The site on Virulence-associated protein a, from Hyphomicrobiales, posed a mixed chemical problem. Isoleucine, phenylalanine and methionine side chains lay close to a run of glutamates, so a binder had to cover greasy surface without leaving carboxylates stripped of water and short of partners.

Target sequence: MKNYIAIHPGEILREEYLKEYALSAYALAKALNVPRTRIERIVAENSRITPDTALRLASFFDTTAEFWLNMQAAYDVSVLQAEKADEFSKISKFECRV

Starting nanobody (VHH): QVQLVESGGGLVQAGGSLRLSCTASGYTRGIMVMAWYRQAPGKERELVAAIRLSGRTEYADSVKGRFTISRDNTKNTVSLQMDSLKPEDTAVYYCNAIRWSTVLNGWVNFWGQGTQVTVSS

This is the structural model for those sequences.
């Protein structure tokens, strides 16, 4: 078992927003004027939150776009570090010679 | 700020059971994951079980089938039912909670002070 916990921003959208406000993914997609499948995939944690989606969520829920984007970045980094640790460890640090 | 208080540890014979409990207090809105970790003397702290706000659970392979994590979101309480205990389960058990901080722009881990579990052979 991995020794870390990664949290996809779709989990926050589903649990802290959709469930809290009794909104379906379909209803949210309609309010955001985006395809239903875009929201369904995000709340299923199968697709990332893009800047376009983050801006729409920020407008509708009165958050910042950065709120969503920073959670997405934290998730992406967490997953990649777990999956590719060996690959990244092979990169030598830059030596500044000034 | 989140404070975590554990209870339920103690001494038990191999094959026995214990139930750990942990209650979160303070600013608990947005705690997405609660978990139990353990640390035996001379070893690294390891994840034992985690439960998400959705109810989805994860277990270390060494405890699957013996331990059950559960969460009461209205009370901000997480419990760990530990059955069929082995001497290898002897450790200090720590409650953990994870929430997003907009000030720090990242996930923050909160920890309890730990509760000792000792399984005698």
């Amino acid at each position: 078992m991995k020794n870390y916990i990664a949290i996809h921003p779709g989990e926050i959208l589903r649990e802290e927003y959709l469930k809290e406000y009794a909104l379906s993914a379909y209803a949210l997609a309609k309010a955001l004027n985006v395809p239903r499948t875009r929201i369904e995939r995000i709340v299923a944690e199968n697709s990332r939150i893009t800047p376009d989606t983050a801006l729409r969520l920020a407008s509708f829920f009165d958050t910042t776009a950065e709120f969503w984007l920073n959670m997405q970045a934290a998730y992406d980094v967490s997953v990649l570090q777990a999956e590719k640790a060996d690959e990244f460890s092979k990169i030598s640090k830059f030596e500044c010679r000034v | 700020q989140v404070q975590l208080v554990e209870s339920g540890g103690g001494l038990v014979q191999a094959g026995g059971s214990l139930r750990l409990s942990c209650t979160a207090s303070g600013y608990t809105r947005g705690i997405m994951v609660m978990a139990w970790y353990r640390q035996a003397p001379g070893k690294e702290r390891e994840l034992v079980a985690a439960i998400r706000l959705s109810g989805r659970t994860e277990y270390a392979d060494s405890v699957k089938g013996r331990f059950t994590i559960s969460r009461d979101n209205t009370k901000n309480t997480v419990s760990l039912q530990m059955d069929s205990l082995k001497p290898e389960d002897t450790a200090v058990y720590y409650c953990n909670a994870i929430r997003w901080s907009t000030v720090l722009n990242g996930w923050v881990n909160f920890w309890g002070q730990g509760t000792q579990v000792t399984v005698s052979s």

Residues are numbered sequentially along each chain, not by an antibody scheme, and every edit refers to the binder. Nothing here was measured: structures and outcomes alike are predictions.

In the starting model, binder Val33 and Ile98 covered target Ile5 and Ile7, while binder Met32 and Arg52 met the acidic helix around target Glu11. CDR3 reached the helical stretch from target Phe67 to Ala74. Each round edited the best design so far, called the parent sequence.

## Round 1: positions 52 and 105

Against the parent sequence, p.Arg52Leu/p.Asn105His was predicted to bind far worse. In CDR2, Arg52 had formed a salt bridge with target Glu11 and a hydrogen bond to the target's Ala6 backbone. Leucine offered only nonpolar contact with target Ile5 and Glu11, while His105 in CDR3 still bonded to target Asn70. Losing the polar anchor was a plausible cost, though the edits were not separated.

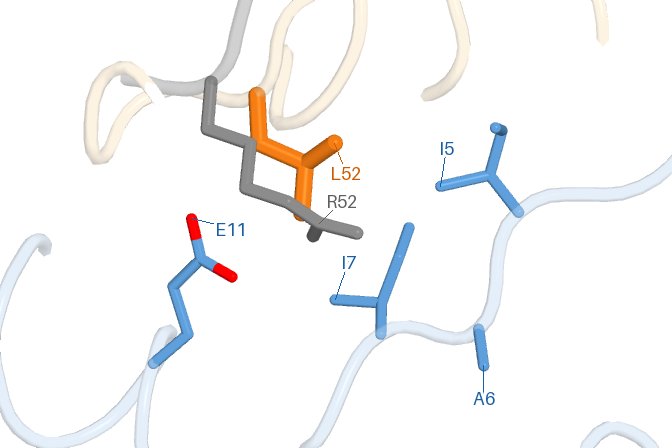
The p.Arg52Leu edit beside target Ile5, Ala6 and Glu11, with the old side chain gray, the new one orange and target residues blue. Dashes in these pictures mark polar contacts in a single prediction; the text follows the consensus of the predictions, so the two can differ.

## Round 2: position 109

Swapping in p.Asn109Asp gave a weaker predicted binder. This CDR3 position, previously without steady contact, gained a salt bridge to target Lys2, but binder Leu47 and Ile98 lost touch with target Ile5. The ion pair apparently did not repay the lost packing.

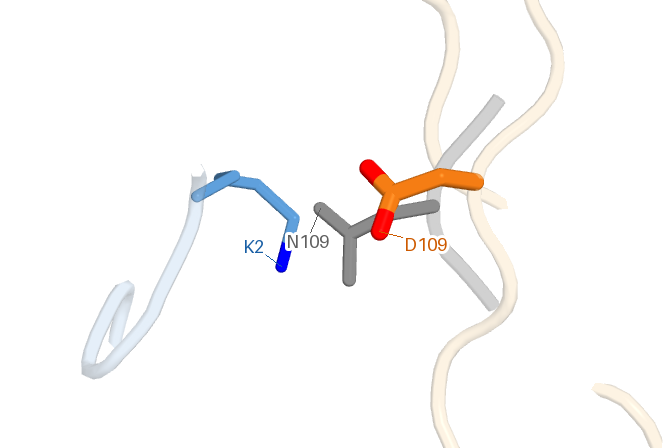
The p.Asn109Asp edit beside target Lys2.

## Round 3: positions 30, 59 and 100

In this model, p.Gly30Leu/p.Tyr59Lys/p.Trp100Tyr left binding about the same, and the parent sequence stayed. The smaller Tyr100 ring kept target Phe67 and Met71 but gave up Asn70 and Ala74. Leu30 in CDR1 reached target Glu16 and Phe67, and Lys59 made no steady contact. Gains and losses may have cancelled.

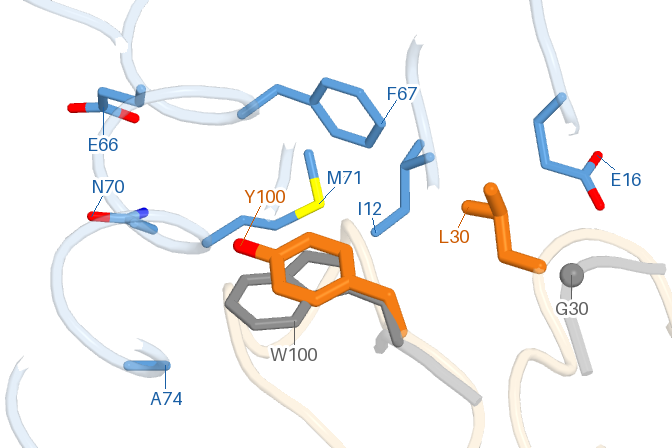
The p.Trp100Tyr and p.Gly30Leu edits near target Glu16, Phe67 and Met71.

## Round 4: positions 52, 58 and 106

There was reason to expect stronger binding from p.Arg52His/p.Glu58Asn/p.Gly106Arg, which became the parent sequence. His52 replaced the salt bridge to target Glu11 with a hydrogen bond. Glu58 had only grazed the target's N-terminus, whereas Asn58 bonded to target Asn3. Binder Leu47 and Ala50 gained contact with target Tyr4 and Ile5, respectively, and Arg106 had no steady partner. Compact polar side chains may have let CDR2 sit closer, but no single edit could be credited.

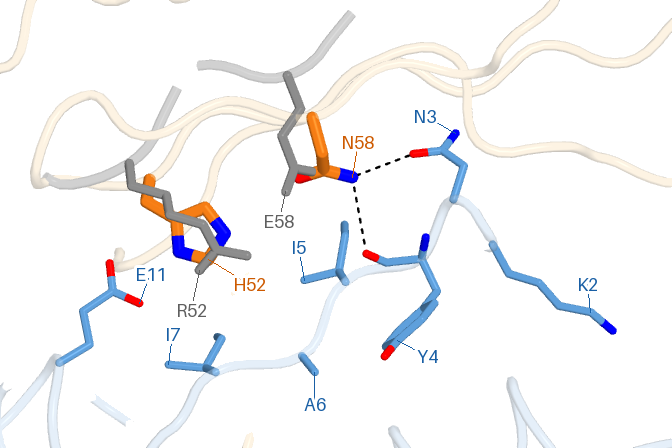
The p.Arg52His and p.Glu58Asn edits near target Asn3, Ile5 and Glu11.

## Round 5: positions 30 and 32

On this prediction, p.Gly30Leu/p.Met32Tyr strengthened binding, and both edits were carried forward. Tyr32 in CDR1 kept methionine's contacts with target Ile7, Glu11, Ile12 and Glu16 and added a hydrogen bond to Glu11. A ring bearing a hydroxyl seemed suited to this mixed surface, although a contribution from Leu30, which made no steady contact, could not be excluded.

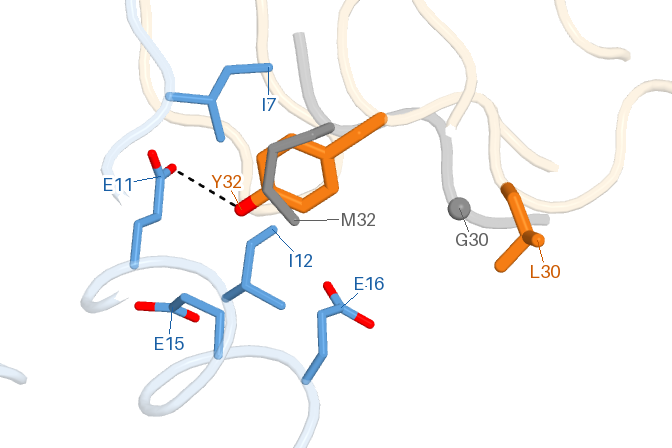
The p.Met32Tyr and p.Gly30Leu edits near target Ile7, Glu11, Ile12 and Glu16.

## Round 6: positions 32, 53 and 105

Set against the parent sequence, p.Tyr32Arg/p.Leu53Asn/p.Asn105Ser was far inferior in computed binding. Arg32 formed salt bridges with target Glu11 and Glu16, Asn53 had no steady contact, and Ser105 bonded to target Asn70. However, the pose shifted, and binder Tyr37, Leu47 and Ala50 all left target Ile5. Charge pairing again seemed a poor exchange for covering that isoleucine.

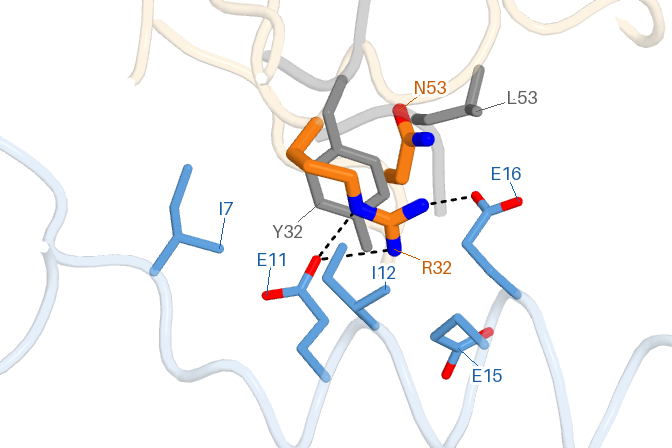
The p.Tyr32Arg and p.Leu53Asn edits near target Glu11, Glu15 and Glu16.

## Round 7: position 50

Predicted binding for p.Ala50Ser was equivalent to that of the parent sequence, which was retained. Serine rested against target Ile5 as alanine had, suggesting room in this part of CDR2 for a hydroxyl but no use for it.

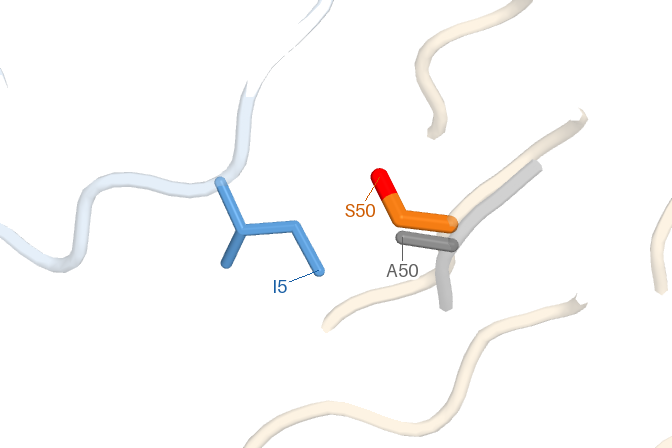
The p.Ala50Ser edit beside target Ile5.

## Round 8: position 105

With p.Asn105Met swapped in, the binder ended up weaker in the model. Asn105 had made a backbone hydrogen bond with target Asn70, whereas methionine lay against target Glu66 and Phe67 instead. The longer, nonpolar side chain may have disturbed how this part of CDR3 sat.

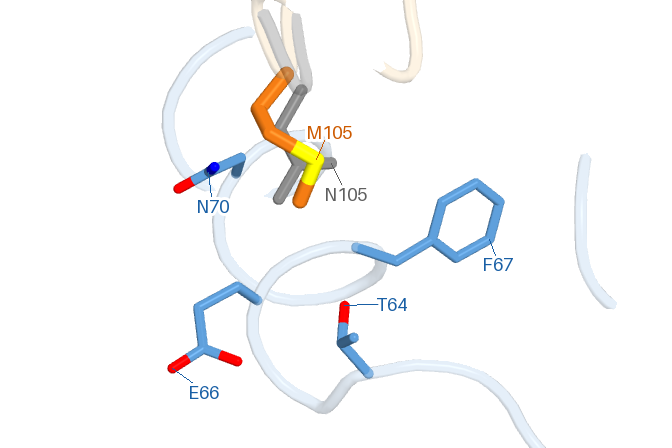
The p.Asn105Met edit near target Glu66, Phe67 and Asn70.

## Round 9: position 54

In this model, p.Ser54Arg appeared to make the binder no better or worse, and it was not kept. Serine in CDR2 had simply touched target Glu15. Arginine added a hydrogen bond to that residue's backbone and salt bridges to target Glu16 and Glu20. The cost of desolvating charges and ordering a flexible side chain may have absorbed the gain.

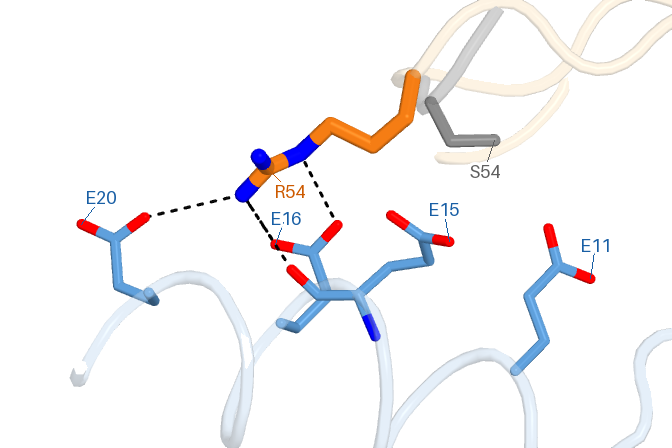
The p.Ser54Arg edit near target Glu15, Glu16 and Glu20.

## Round 10: positions 33, 50 and 59

Binding was expected to be much weaker with p.Val33Tyr/p.Ala50Tyr/p.Tyr59Phe. Rings replaced the small side chains facing target Ile5, with Tyr33 reaching on to bond with target Glu11 and Tyr50 touching target Met1. Phe59 only brushed Met1. Binder Tyr32 lost its own bond to Glu11 and binder Tyr37 left Ile5, which suggested crowding.

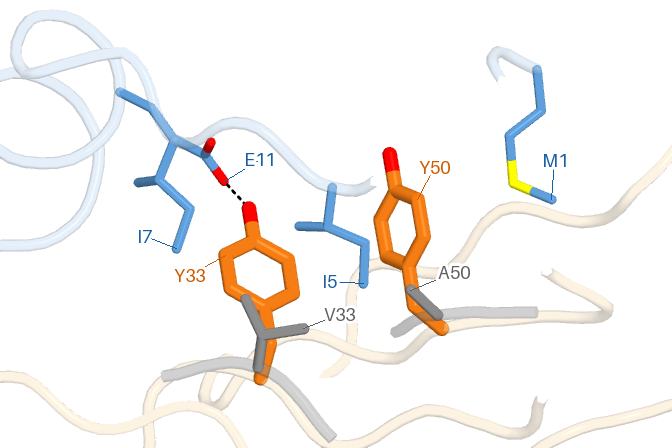
The p.Val33Tyr and p.Ala50Tyr edits near target Met1, Ile5, Ile7 and Glu11.

## Round 11: position 33

On this prediction, p.Val33Trp made binding far weaker. Valine in CDR1 had fitted against target Ile5 and Ile7, but the tryptophan variant could not be placed with confidence, so its contacts were unknown. Together with the preceding round, this suggested too little space for an aromatic ring.

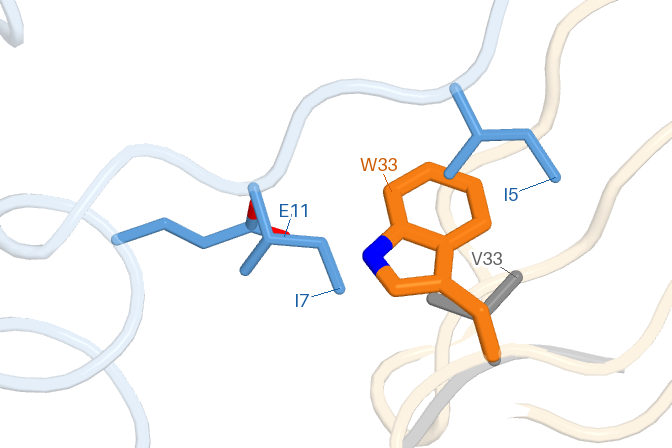
The p.Val33Trp variant laid onto the parent's pose, near target Ile5, Ile7 and Glu11.

## Round 12: position 32

The p.Tyr32Ser variant was about level with the parent sequence in predicted binding and was not adopted. Of tyrosine's target contacts, serine kept only Ile7. Meanwhile, binder Leu30 reached target Glu16 and Phe67, and binder Leu53 reached target Glu15. These neighbours may have compensated, and neither the ring nor its hydrogen bond appeared essential.

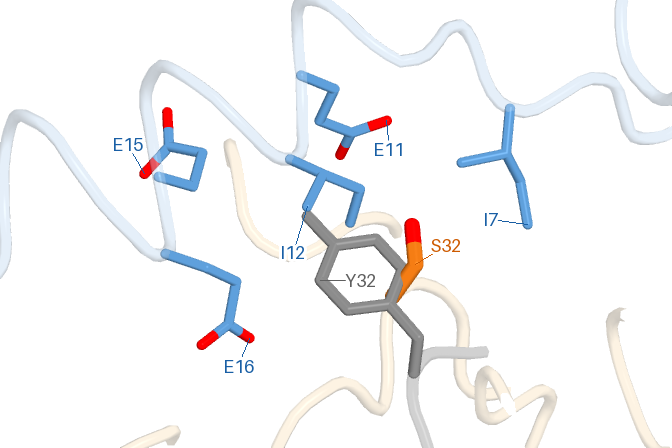
The p.Tyr32Ser edit near target Ile7, Glu11, Ile12 and Glu16.

## Round 13: positions 52, 58 and 105

Relative to the parent sequence, p.His52Gln/p.Asn58Thr/p.Asn105Gln came out worse in predicted binding. Gln52 still bonded to target Glu11, Gln105 bonded to target Asn70, and Thr58 touched target Ile5. Yet the pose shifted, and binder Tyr32 came away from target Ile7 and Glu11. The longer amides may have reached their partners only by repositioning the loops.

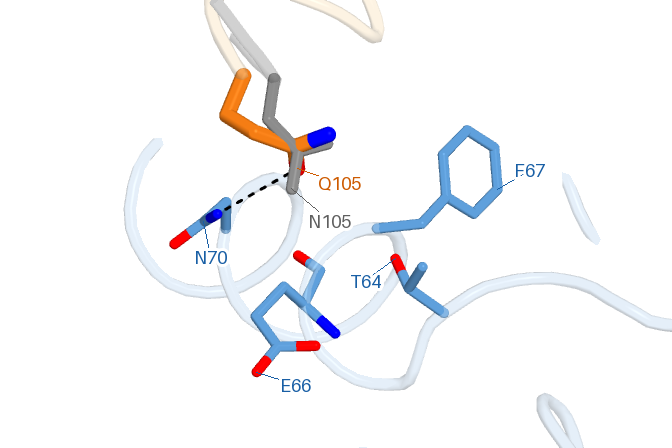
The p.Asn105Gln edit near target Glu66, Phe67 and Asn70.

## Round 14: positions 32, 59 and 98

Swapping in p.Tyr32Trp/p.Tyr59Thr/p.Ile98Phe left a much weaker predicted binder. Trp32 gave up target Ile7 and Glu11 and reached Met71, while Thr59 stayed clear of the target. Phe98 in CDR3 covered target Ile7 as well as Ile5. The extra bulk may have strained the fit, but the contacts did not identify a cause.

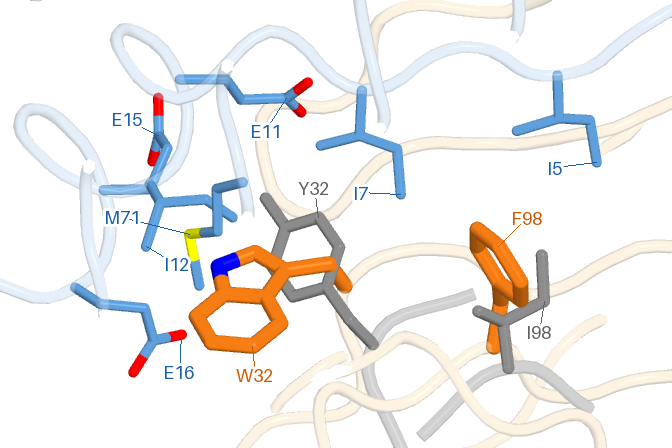
The p.Tyr32Trp and p.Ile98Phe edits near target Ile5, Ile7, Ile12 and Met71.

## Round 15: positions 32, 59 and 105

In this model, p.Tyr32Phe/p.Tyr59Phe/p.Asn105Ile left the binder far worse at binding. Phe32 kept target Ile12 and Glu16 but lost Ile7 and Glu11, and Phe59 skimmed target Asn3. Ile105 preserved the backbone bond with target Asn70 and touched Glu66. Since serine had been tolerated at position 32, the missing Glu11 bond alone was an unlikely explanation.

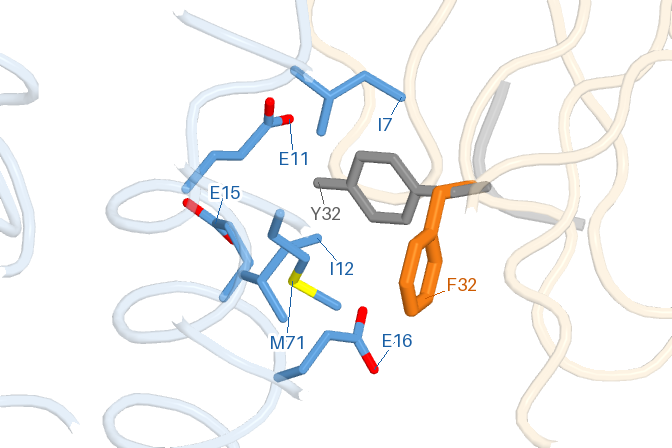
The p.Tyr32Phe edit near target Ile7, Glu11, Ile12 and Glu16.

## Round 16: positions 53, 98 and 105

There was reason to expect far weaker binding from p.Leu53Tyr/p.Ile98Val/p.Asn105Met. Tyr53, like leucine, scarcely reached target Glu16. The shorter Val98 lost target Ile5, and Met105 again lacked the backbone bond with target Asn70. Methionine had been unfavourable alone, and thinner packing at Ile5 may have compounded the loss.

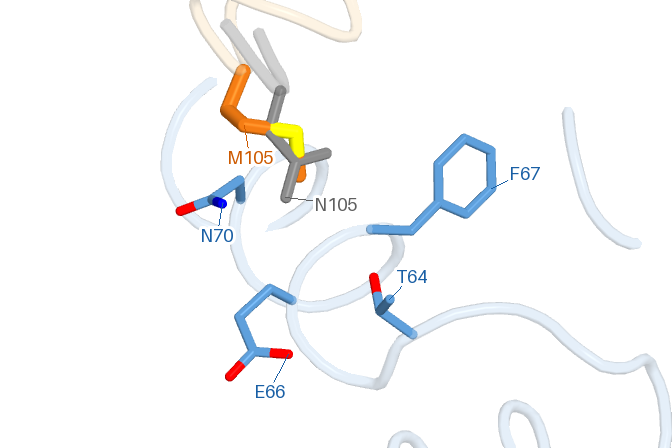
The p.Asn105Met edit near target Glu66 and Asn70.

## Round 17: position 107

On this prediction, p.Trp107Tyr made binding stronger, and it joined the parent sequence. Tryptophan in CDR3 had touched target Ile7, Ile12 and Met71, whereas tyrosine lay against Ile7 and Ala74. Binder Tyr32 left target Ile7 and Glu11 and took up Met71, while binder Ser54 bonded to Glu11. The smaller ring plausibly allowed its neighbours to settle more comfortably.

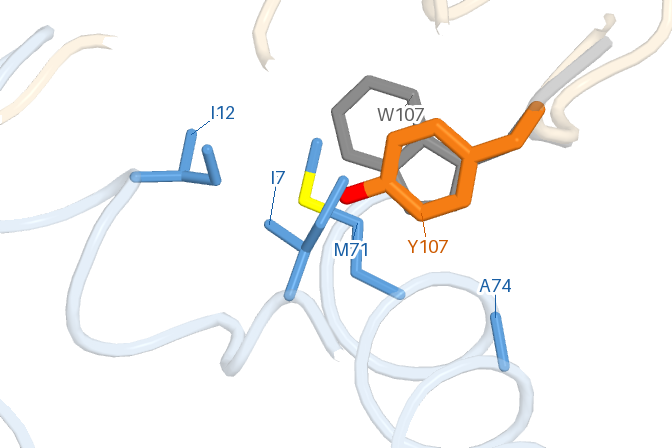
The p.Trp107Tyr edit near target Ile7, Ile12, Met71 and Ala74.

## Round 18: positions 54 and 105

Compared with the parent sequence, p.Ser54Glu/p.Asn105Pro was far inferior in predicted binding. No reliable pose emerged, so any explanation rested on chemistry. Glutamate would bring negative charge toward target Glu11 and Glu15, where serine had sat. Proline restricts the backbone and lacks an amide hydrogen, which could disrupt the bond with target Asn70.

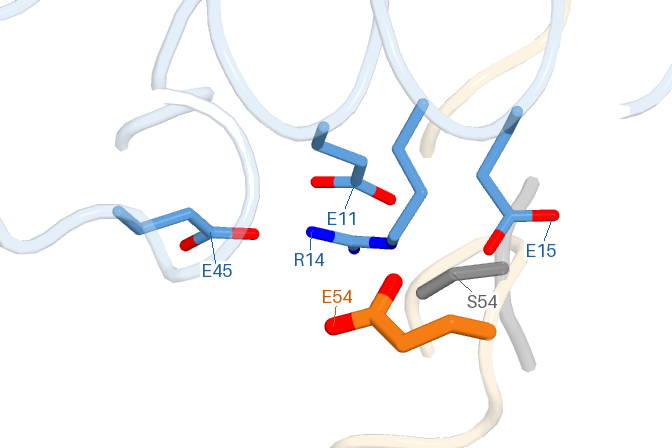
The p.Ser54Glu edit near target Glu11, Arg14 and Glu15.

## What the target asks of a binder

The best design came from round 17 and carried p.Gly30Leu/p.Met32Tyr/p.Arg52His/p.Glu58Asn/p.Gly106Arg/p.Trp107Tyr. It was predicted to bind far better than the start, with a confidently modelled interface.

Final sequence: QVQLVESGGGLVQAGGSLRLSCTASGYTRLIYVMAWYRQAPGKERELVAAIHLSGRTNYADSVKGRFTISRDNTKNTVSLQMDSLKPEDTAVYYCNAIRWSTVLNRYVNFWGQGTQVTVSS

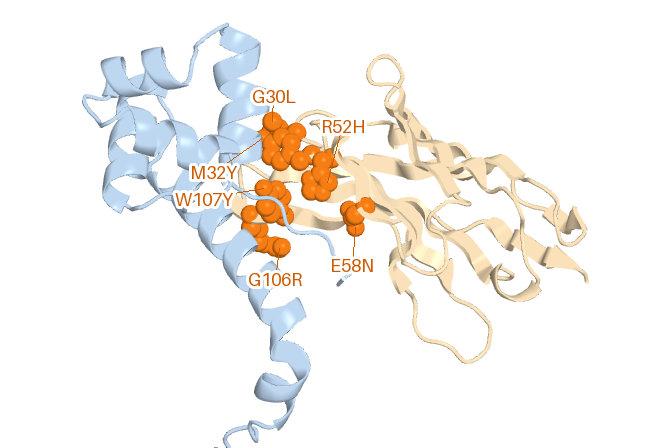
The final complex, with the target pale blue, the binder pale orange and side chains that differ from the start as orange spheres.

The predictions favoured close, uncrowded coverage of target Ile5 and Ile7: valine at binder position 33, alanine or serine at 50, and aliphatic side chains at 47 and 98. Tyrosine was preferred to tryptophan at 107. Binder Trp100 covered target Phe67, Asn70 and Met71, and Tyr32 covered target Ile12, Glu16 and Met71, although serine at 32 had been tolerated earlier.

The polar contacts of the favoured design came from compact side chains and backbone. Binder His52 and Ser54 bonded to target Glu11, Asn58 to target Asn3 and the Tyr4 backbone, and Leu47 through its backbone to Asn3. Asn105 made a backbone bond with target Asn70, and every variant replacing it fared worse, though only methionine was tried alone.

The predictions argued against aromatic bulk at binder position 33 and, less directly, against bulk at 50 or an acid at 54. They also gave no reason to pursue extra salt bridges, especially where these came at the expense of packing around target Ile5.